A nanobody against the DNA polymerase beta subunit

The target, DNA polymerase beta subunit (possibly one domain of it): MTKLSISNSDKKILEQILSKYPYRFYAYGSRTKGTARKYSDLDLCYQEEIPSYVLIEIKKDLEESNLPFIVELVNWKYMRPTFQKMIKKDLLPLS

The starting nanobody, numbered sequentially along the chain: QVQLQESGGGLVQAGGSLRLSCAASGTTVSTHASGWYRQAPGKEREFVAAILLSGKLAYADSVKGRFTISRDNAKNTVYLQMNSLKPEDTAVYYCAVNYLPADGSTSKLYWGQGTQVTVSS

Predicted starting complex, target first:
Amino acid sequence: MTKLSISNSDKKILEQILSKYPYRFYAYGSRTKGTARKYSDLDLCYQEEIPSYVLIEIKKDLEESNLPFIVELVNWKYMRPTFQKMIKKDLLPLS
Amino acid sequence: QVQLQESGGGLVQAGGSLRLSCAASGTTVSTHASGWYRQAPGKEREFVAAILLSGKLAYADSVKGRFTISRDNAKNTVYLQMNSLKPEDTAVYYCAVNYLPADGSTSKLYWGQGTQVTVSS
């Protein structure tokens, strides 16, 4: 059973930021696999085309937040197909 | 519970106009990000327009200058005014609202059931 490996207070900060935007984000990587260290990045992807000026705004909000780790945003469509296959079953929807 | 009801779709000639409505219940559109998406047969759902929580508007390049998103807070309704319609705009249009509970717990993106827009040449 997959769970996002972040504190409840950090999850609340993350959800507050992502809810400003009507897009769906999915977590993957170490924080969904139980291999995350305390300051490991949070890896997020999105599947819809988000306008670049909106992406800049989302990234700025995340960077300026009190989150203790970096949040990486990646467009699913630009991931290598072999990597997509590897992580597809582990994608954890956030919003 | 949050529910979204789209209306205003139909058949229209190229160059024509339609206004889509999305009536929301179980939430208030003025305090949440909202938007419109569309899906044509055989294609992936794509972003059309959004009202961000900040109040800023965002549009996909393919509709910029032709479509306008707006909302009426008193009616708890989001609109999409579509002008200069092209056959390429033919799709099912979906309203979306990103709902964040007051306690700041898990946000959720809610979708309507969609309304068909068909643009004939």
């Amino acid at each position: 059973m997959t769970k996002l490996s972040i504190s409840n207070s950090d999850k609340k900060i993350l959800e507050q930021i992502l809810s400003k935007y009507p897009y769906r984000f999915y977590a993957y990587g170490s924080r969904t696999k139980g291999t995350a260290r305390k300051y490991s990045d949070l890896d997020l992807c999105y599947q819809e085309e988000i306008p670049s000026y909106v992406l800049i705004e989302i990234k700025k909000d995340l960077e300026e937040s009190n989150l203790p780790f970096i949040v990486e945003l990646v467009n699913w469509k630009y991931m290598r197909p072999t990597f997509q296959k590897m992580i597809k079953k582990d994608l954890l929807p956030l919003s | 519970q949050v529910q979204l009801q789209e209306s205003g779709g139909g058949l229209v000639q190229a160059g024509g106009s339609l206004r889509l409505s999305c009536a929301a219940s179980g939430t208030t559109v003025s305090t949440h990000a909202s938007g419109w998406y569309r899906q044509a047969p055989g294609k992936e759902r794509e972003f059309v327009a959004a009202i961000l929580l900040s109040g800023k508007l965002a549009y996909a390049d393919s509709v910029k200058g032709r479509f306008t998103i707006s909302r009426d807070n008193a009616k708890n309704t989001v609109y999409l005014q579509m002008n200069s319609l092209k056959p390429e705009d033919t799709a099912v249009y979906y309203c979306a609202v990103n709902y964040l509970p007051a306690d700041g717990s898990t946000s959720k993106l809610y979708w309507g059931q969609g309304t068909q827009v068909t643009v004939s040449s």

All structures here were modelled, so every effect on binding is a prediction and not a measurement.

The first step was Asn98Arg in CDR3, and predicted affinity rose relative to the starting design. Asn98 had hydrogen-bonded to the target backbone at Leu18 and Tyr21 and rested against Ser19. Arginine bonded to the backbone at Leu18 and Tyr23 and lay against both Leu18 and Ser19. Its long side chain, tipped with hydrogen-bond donors, probably suited the carbonyls where this target helix gives way to a loop. In the binder's framework, Tyr37 gained a hydrogen bond to target Glu48 and Arg45 a backbone bond to target Arg24. This variant became the parent sequence.

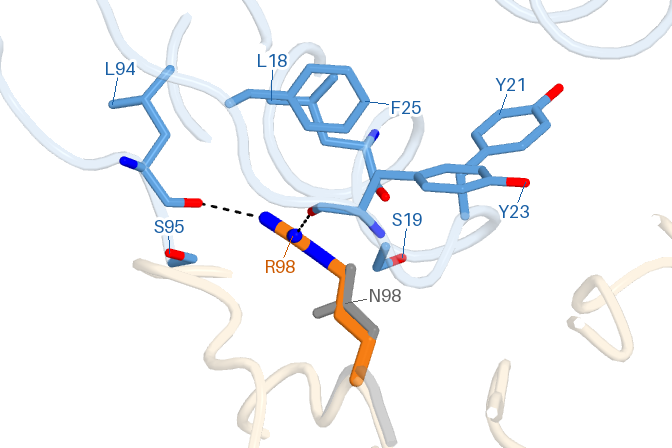
Asn98Arg, with the old side chain in gray, the new one in orange and target residues, including Leu18, Ser19, Tyr21 and Tyr23, in blue. Each close-up shows one of several predicted models, with close polar atoms joined by dashes; the text goes by what most predictions agree on, which may be fewer bonds.

With Thr28Ile + Ser34Leu in CDR1, the modelled nanobody engaged the target far worse than the parent sequence did. Position 28 made no lasting contact in either form, and position 34 only grazed target Pro22. However, binder Leu53 lost its hold on target Lys20, and binder Ala33 left target Tyr21. Leucine may have crowded its neighbours, though the two substitutions were not separated. Neither was kept.

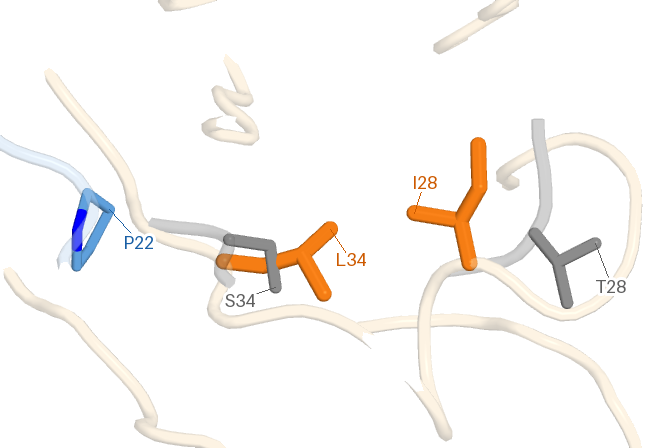
Thr28Ile + Ser34Leu, with target Pro22.

Predicted affinity following Pro101Ser + Ala102Pro turned out higher. Neither CDR3 position touched the target steadily, before or after. Further along the loop, binder Ser105 gained a backbone hydrogen bond to target Lys11 and contact with Lys12. Proline restricts backbone shape, so shifting it by one position may have settled the loop against the target helix. Both substitutions entered the parent sequence.

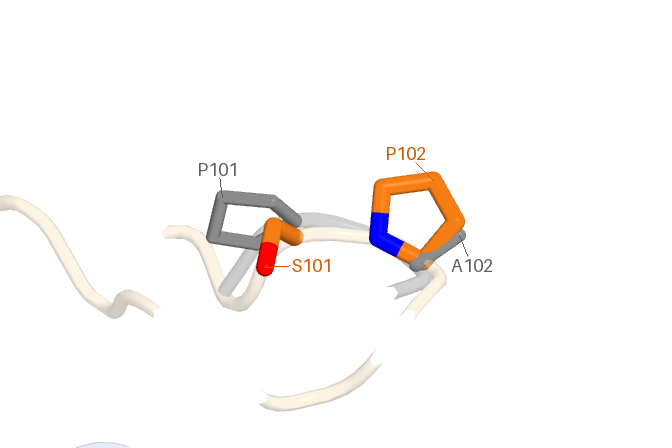
Pro101Ser + Ala102Pro, with no target residue near enough to be drawn.

Lys56Tyr + Gly104Gln amounted to a predicted setback and was dropped. In CDR2, Lys56 had formed a salt bridge with target Glu57, whereas the uncharged tyrosine found no stable partner. In CDR3, glutamine merely brushed target Lys12, Glu15 and Gln16, little more than glycine had done. The missing charge pair was the likelier cause, although the glutamine could have contributed.

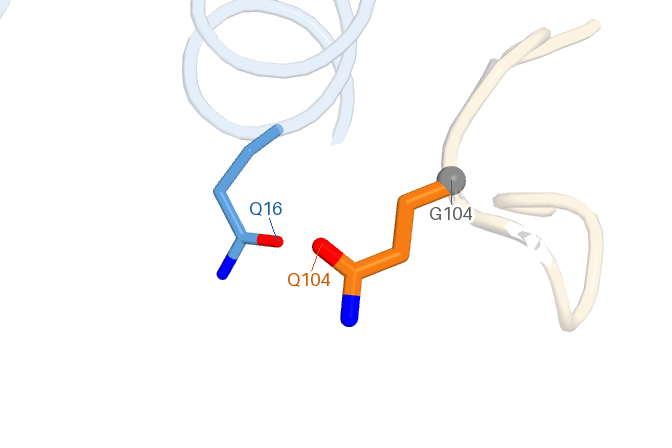
Gly104Gln, with target Gln16.

For the Tyr59Asn + Arg98Phe variant, predicted affinity fell steeply, and no reliable binding arrangement emerged. Tyr59 in CDR2 had only skimmed target Pro51 and Tyr53. Arg98 had been closely involved, lying against target Leu18, Ser19 and Pro22 and bonding to the Tyr23 backbone. A phenylalanine side chain cannot donate such a bond, which offered a plausible but unisolated explanation. The parent sequence was retained.

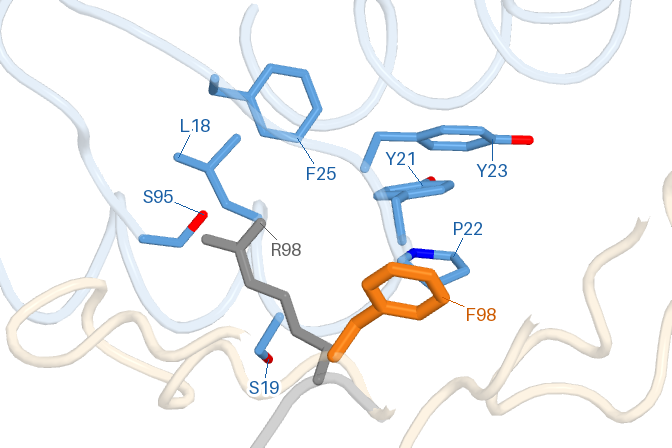
Arg98Phe laid onto the parent's pose, with target Leu18, Ser19, Pro22 and Tyr23.

With Arg98His in place, the target was predicted to be engaged about as well as by the parent sequence. Histidine gave up arginine's bond to the target's Tyr23 backbone but bonded at Leu18 and Tyr21, and it touched Leu18, Ser19 and Ser95. A full positive charge therefore seemed dispensable. Because asparagine had made the same backbone bonds and fared less well than arginine, size and packing probably mattered too. Arginine stayed.

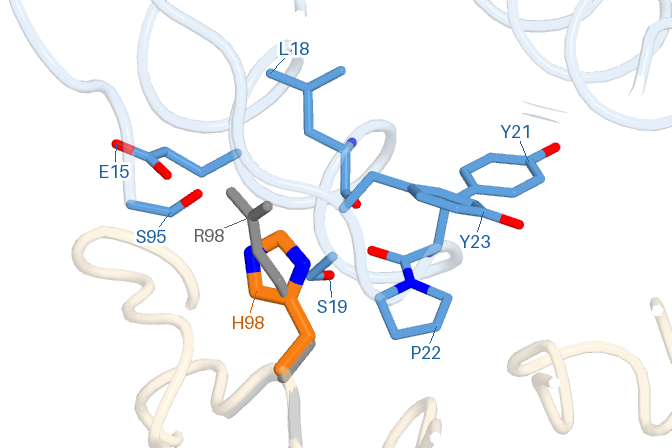
Arg98His, with target Leu18, Ser19, Tyr21, Tyr23 and Ser95.

Computed affinity after Lys56Arg was essentially unchanged. Arginine preserved the salt bridge to target Glu57 and added contact with target Tyr53, to no evident benefit. Together with the earlier tyrosine variant, this suggested that the position mainly supplied a positive charge. The parent sequence kept its lysine.

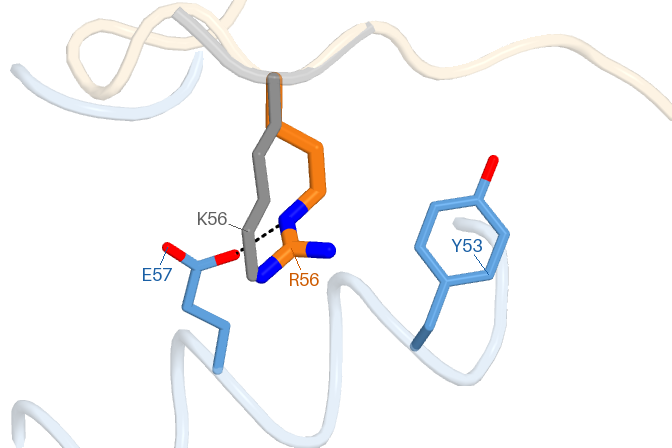
Lys56Arg, with target Tyr53 and Glu57.

Gly104Leu was, by prediction, a neutral change and was not adopted. Glycine had been in marginal contact with target Lys12 and Glu15, while leucine leaned on Gln16. A greasy side chain probably had little to gain from this polar stretch of helix. That it fitted at all also made Lys56Tyr the stronger suspect in the earlier pair.

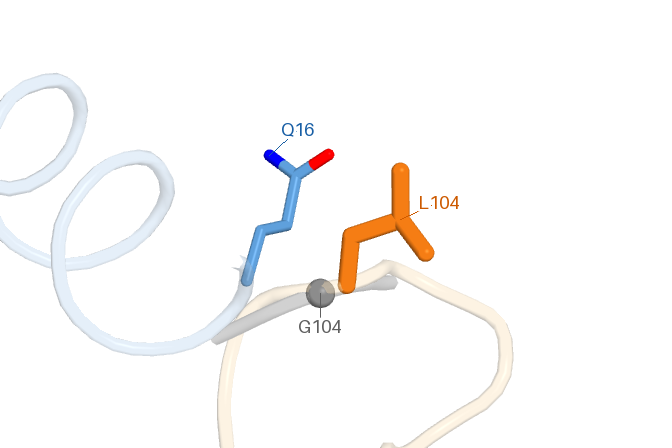
Gly104Leu, with target Gln16.

For Leu53Pro + Tyr59Ser, both in CDR2, expected affinity dropped far below that of the parent sequence. Leu53 had lain against target Lys20, and their backbones had shared a hydrogen bond. Proline, which has no backbone NH and constrains the chain, kept the contact but lost the bond. Binder Leu52 also left target Val54. Ser59 stayed as peripheral as the tyrosine had been, so suspicion fell mainly on the proline, without proof. Both were discarded.

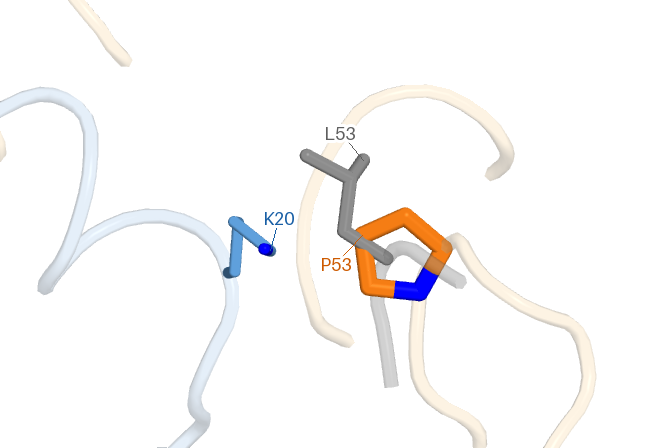
Leu53Pro, with target Lys20.

With Leu109Val in CDR3, modelled engagement of the target was much poorer. Leucine had packed against target Pro22, but the shorter valine only grazed Tyr23. Binder Arg45 and Ser107 lost their backbone bonds to target Arg24 and Glu15, and binder Asp61 came close to the like-charged target Glu49. A new salt bridge from binder Arg98 to Glu15 did not compensate. Leucine's reach apparently helped seat the whole nanobody, and it was retained.

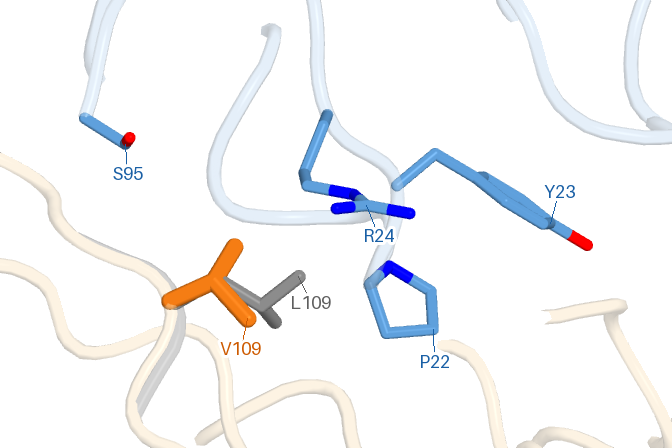
Leu109Val, with target Pro22, Tyr23, Arg24 and Ser95.

Predicted affinity following Asp103Glu turned out about the same. Both acidic CDR3 residues sat at the fringe of target Lys12, and the extra length of glutamate produced no salt bridge. Aspartate remained in the parent sequence.

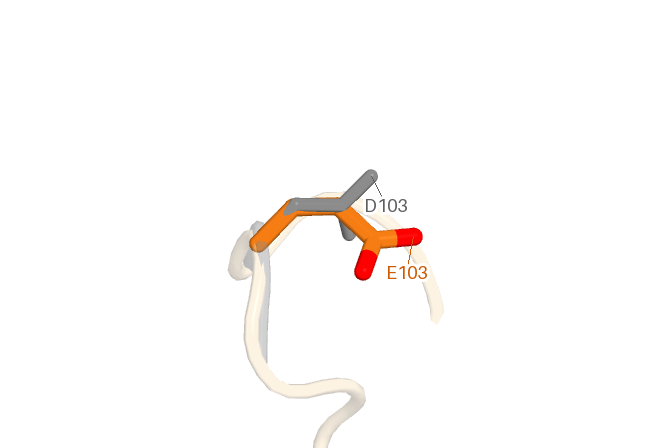
Asp103Glu, with no target residue close enough to be drawn.

Ala58Tyr in CDR2 was a major predicted setback, leaving no dependable model of the complex. The alanine had lightly touched target Tyr23, Pro51, Tyr53 and Val54. Such light contact can look like spare room, but a methyl group with neighbours all around may have almost none, and the aromatic ring probably clashed. Alanine was kept.

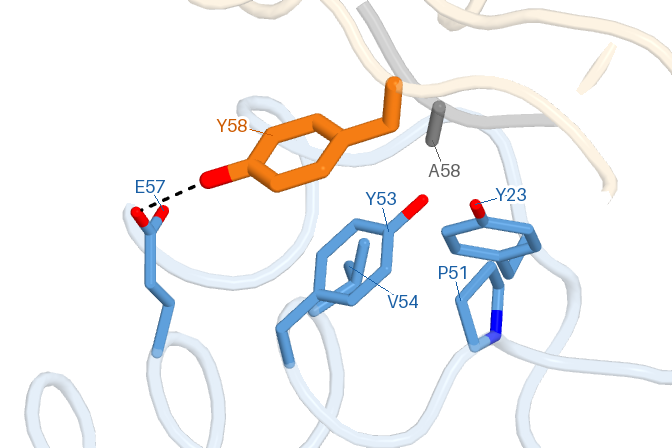
Ala58Tyr, with target Tyr23, Pro51, Tyr53, Val54 and Glu57.

For the Ser54Leu + Ser105Arg variant, predicted affinity fell sharply, and the nanobody could not be placed with confidence. Ser54 in CDR2 had been at the edge of target Glu57, while Ser105 in CDR3 had bonded through its backbone to target Lys11 and rested on Lys12. Arginine would bring bulk and positive charge to those lysines, and leucine would put a nonpolar group near an acid. Either could have been responsible, and neither was carried forward.

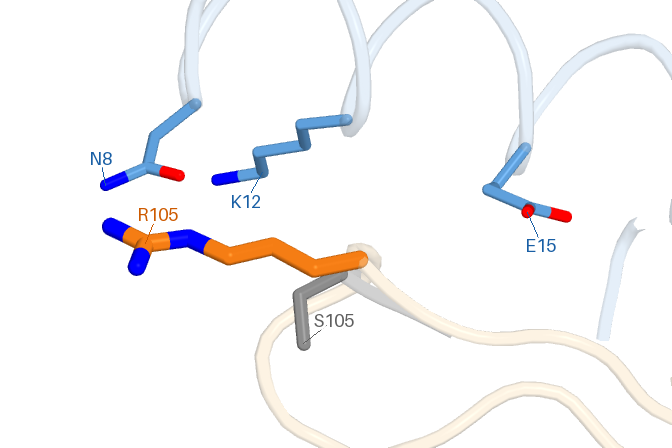
Ser105Arg, with target Asn8, Lys12 and Glu15.

With Leu53Phe in place, the target was predicted to be engaged worse than by the parent sequence. Phenylalanine preserved both the backbone bond and the packing with target Lys20, so the local contacts did not explain the decline. Farther away, binder Arg45 lost its bond to target Arg24, but that had also happened with the neutral Arg98His. Leucine stayed.

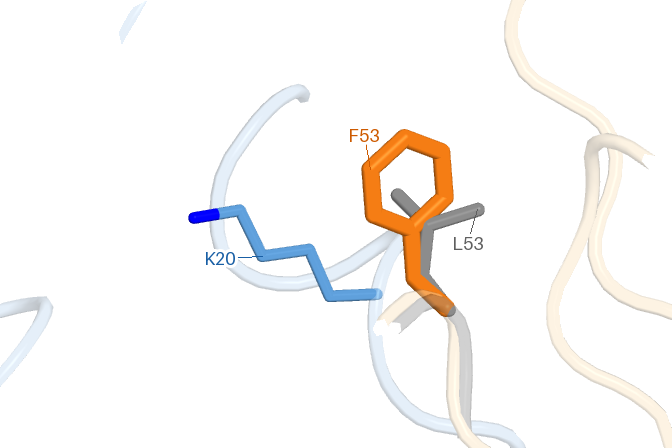
Leu53Phe, with target Lys20.

Computed affinity following Ala50Tyr in CDR2 was far lower, with no trustworthy docked structure. Ala50 had sat directly against target Pro22, a residue also contacted by binder Ala33, Arg98 and Leu109. A tyrosine probably filled the space that the proline needed. The substitution was rejected.

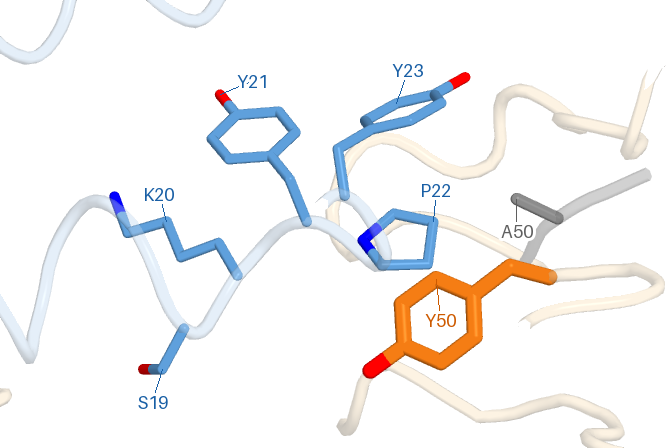
Ala50Tyr, with the target stretch from Ser19 to Tyr23.

Ser34Val in CDR1 was a predicted improvement and joined the parent sequence. Like serine, valine only just reached target Pro22, so the contacts gave no direct explanation. Valine favors beta strands and may have firmed up the nanobody beneath its binding surface. The earlier leucine here, tried alongside Thr28Ile, hinted that the room for a larger side chain was limited.

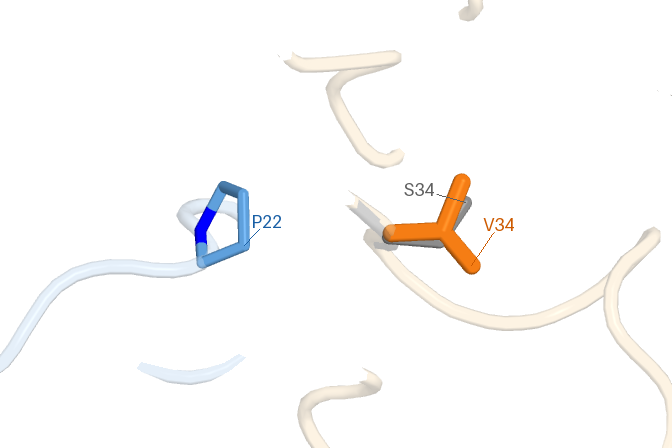
Ser34Val, with target Pro22.

For Ser107Asn in CDR3, predicted affinity fell far below that of the parent sequence. Serine had hydrogen-bonded to target Glu15 through both its backbone and its hydroxyl, while touching Ser19. Asparagine bonded instead to the Glu15 backbone and lay against Glu15 and Ser95. Binder Arg98, Leu100 and Ser105 lost interactions with target Leu18, Glu15 and Lys11, respectively, suggesting that the larger side chain displaced the loop from the helix. Serine was retained.

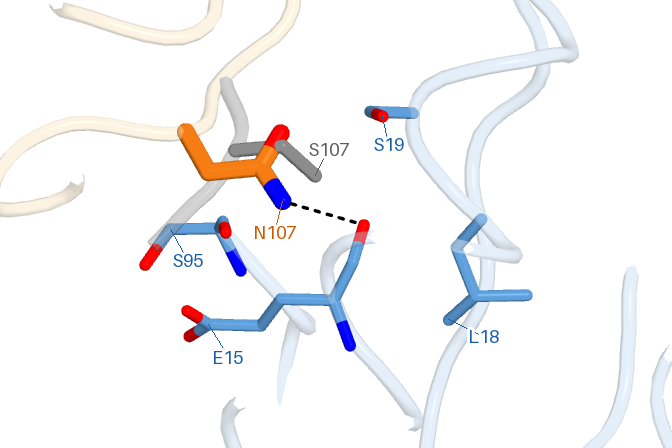
Ser107Asn, with target Glu15, Leu18, Ser19 and Ser95.

The best design overall carried Ser34Val + Asn98Arg + Pro101Ser + Ala102Pro. Its interface was modelled with confidence, and it was predicted to bind far better than the starting nanobody.

Its sequence: QVQLQESGGGLVQAGGSLRLSCAASGTTVSTHAVGWYRQAPGKEREFVAAILLSGKLAYADSVKGRFTISRDNAKNTVYLQMNSLKPEDTAVYYCAVRYLSPDGSTSKLYWGQGTQVTVSS

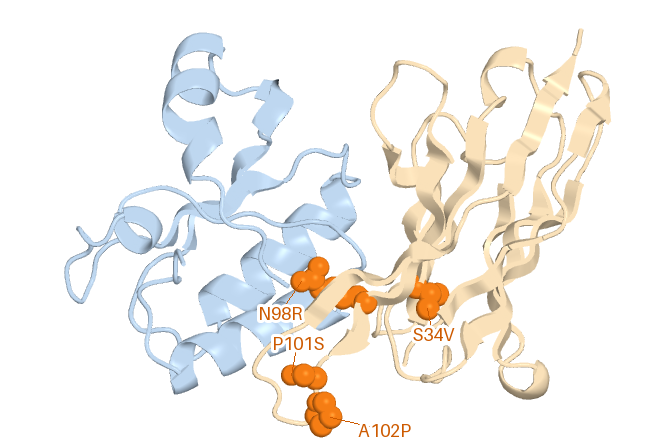
The final complex, with the target in pale blue, the binder in pale orange and the side chains that differ from the start as orange spheres.

Taken together, the predictions favored a binder that fitted closely around the target loop from Tyr21 to Arg24, especially Pro22. On the binder, this meant alanines at 50 and 58, the full reach of leucine at 109 and a compact valine at 34, with framework Tyr37 and Phe47 also meeting target Glu48. Position 98 did best with a sizeable hydrogen-bond donor, arginine or histidine, facing the target backbone around Leu18. CDR2 was best served by leucine at 53, backbone-bonded to target Lys20, and by a positive charge at 56 opposite target Glu57. Along the target helix from Lys11 to Ser19, the models favored a small hydroxyl at binder position 107, with serine kept at 105 and the Ser101 and Pro102 pair in the loop. Positions 103 and 104 tolerated glutamate and leucine, respectively, without gain.

The predictions disfavored aromatic bulk at binder positions 50, 53 and 58, a shorter side chain at 109 and a larger one at 107. Less certainly, since each came with a second substitution, they also argued against leucine at 34, proline at 53, loss of the charge at 56, phenylalanine at 98 and arginine at 105.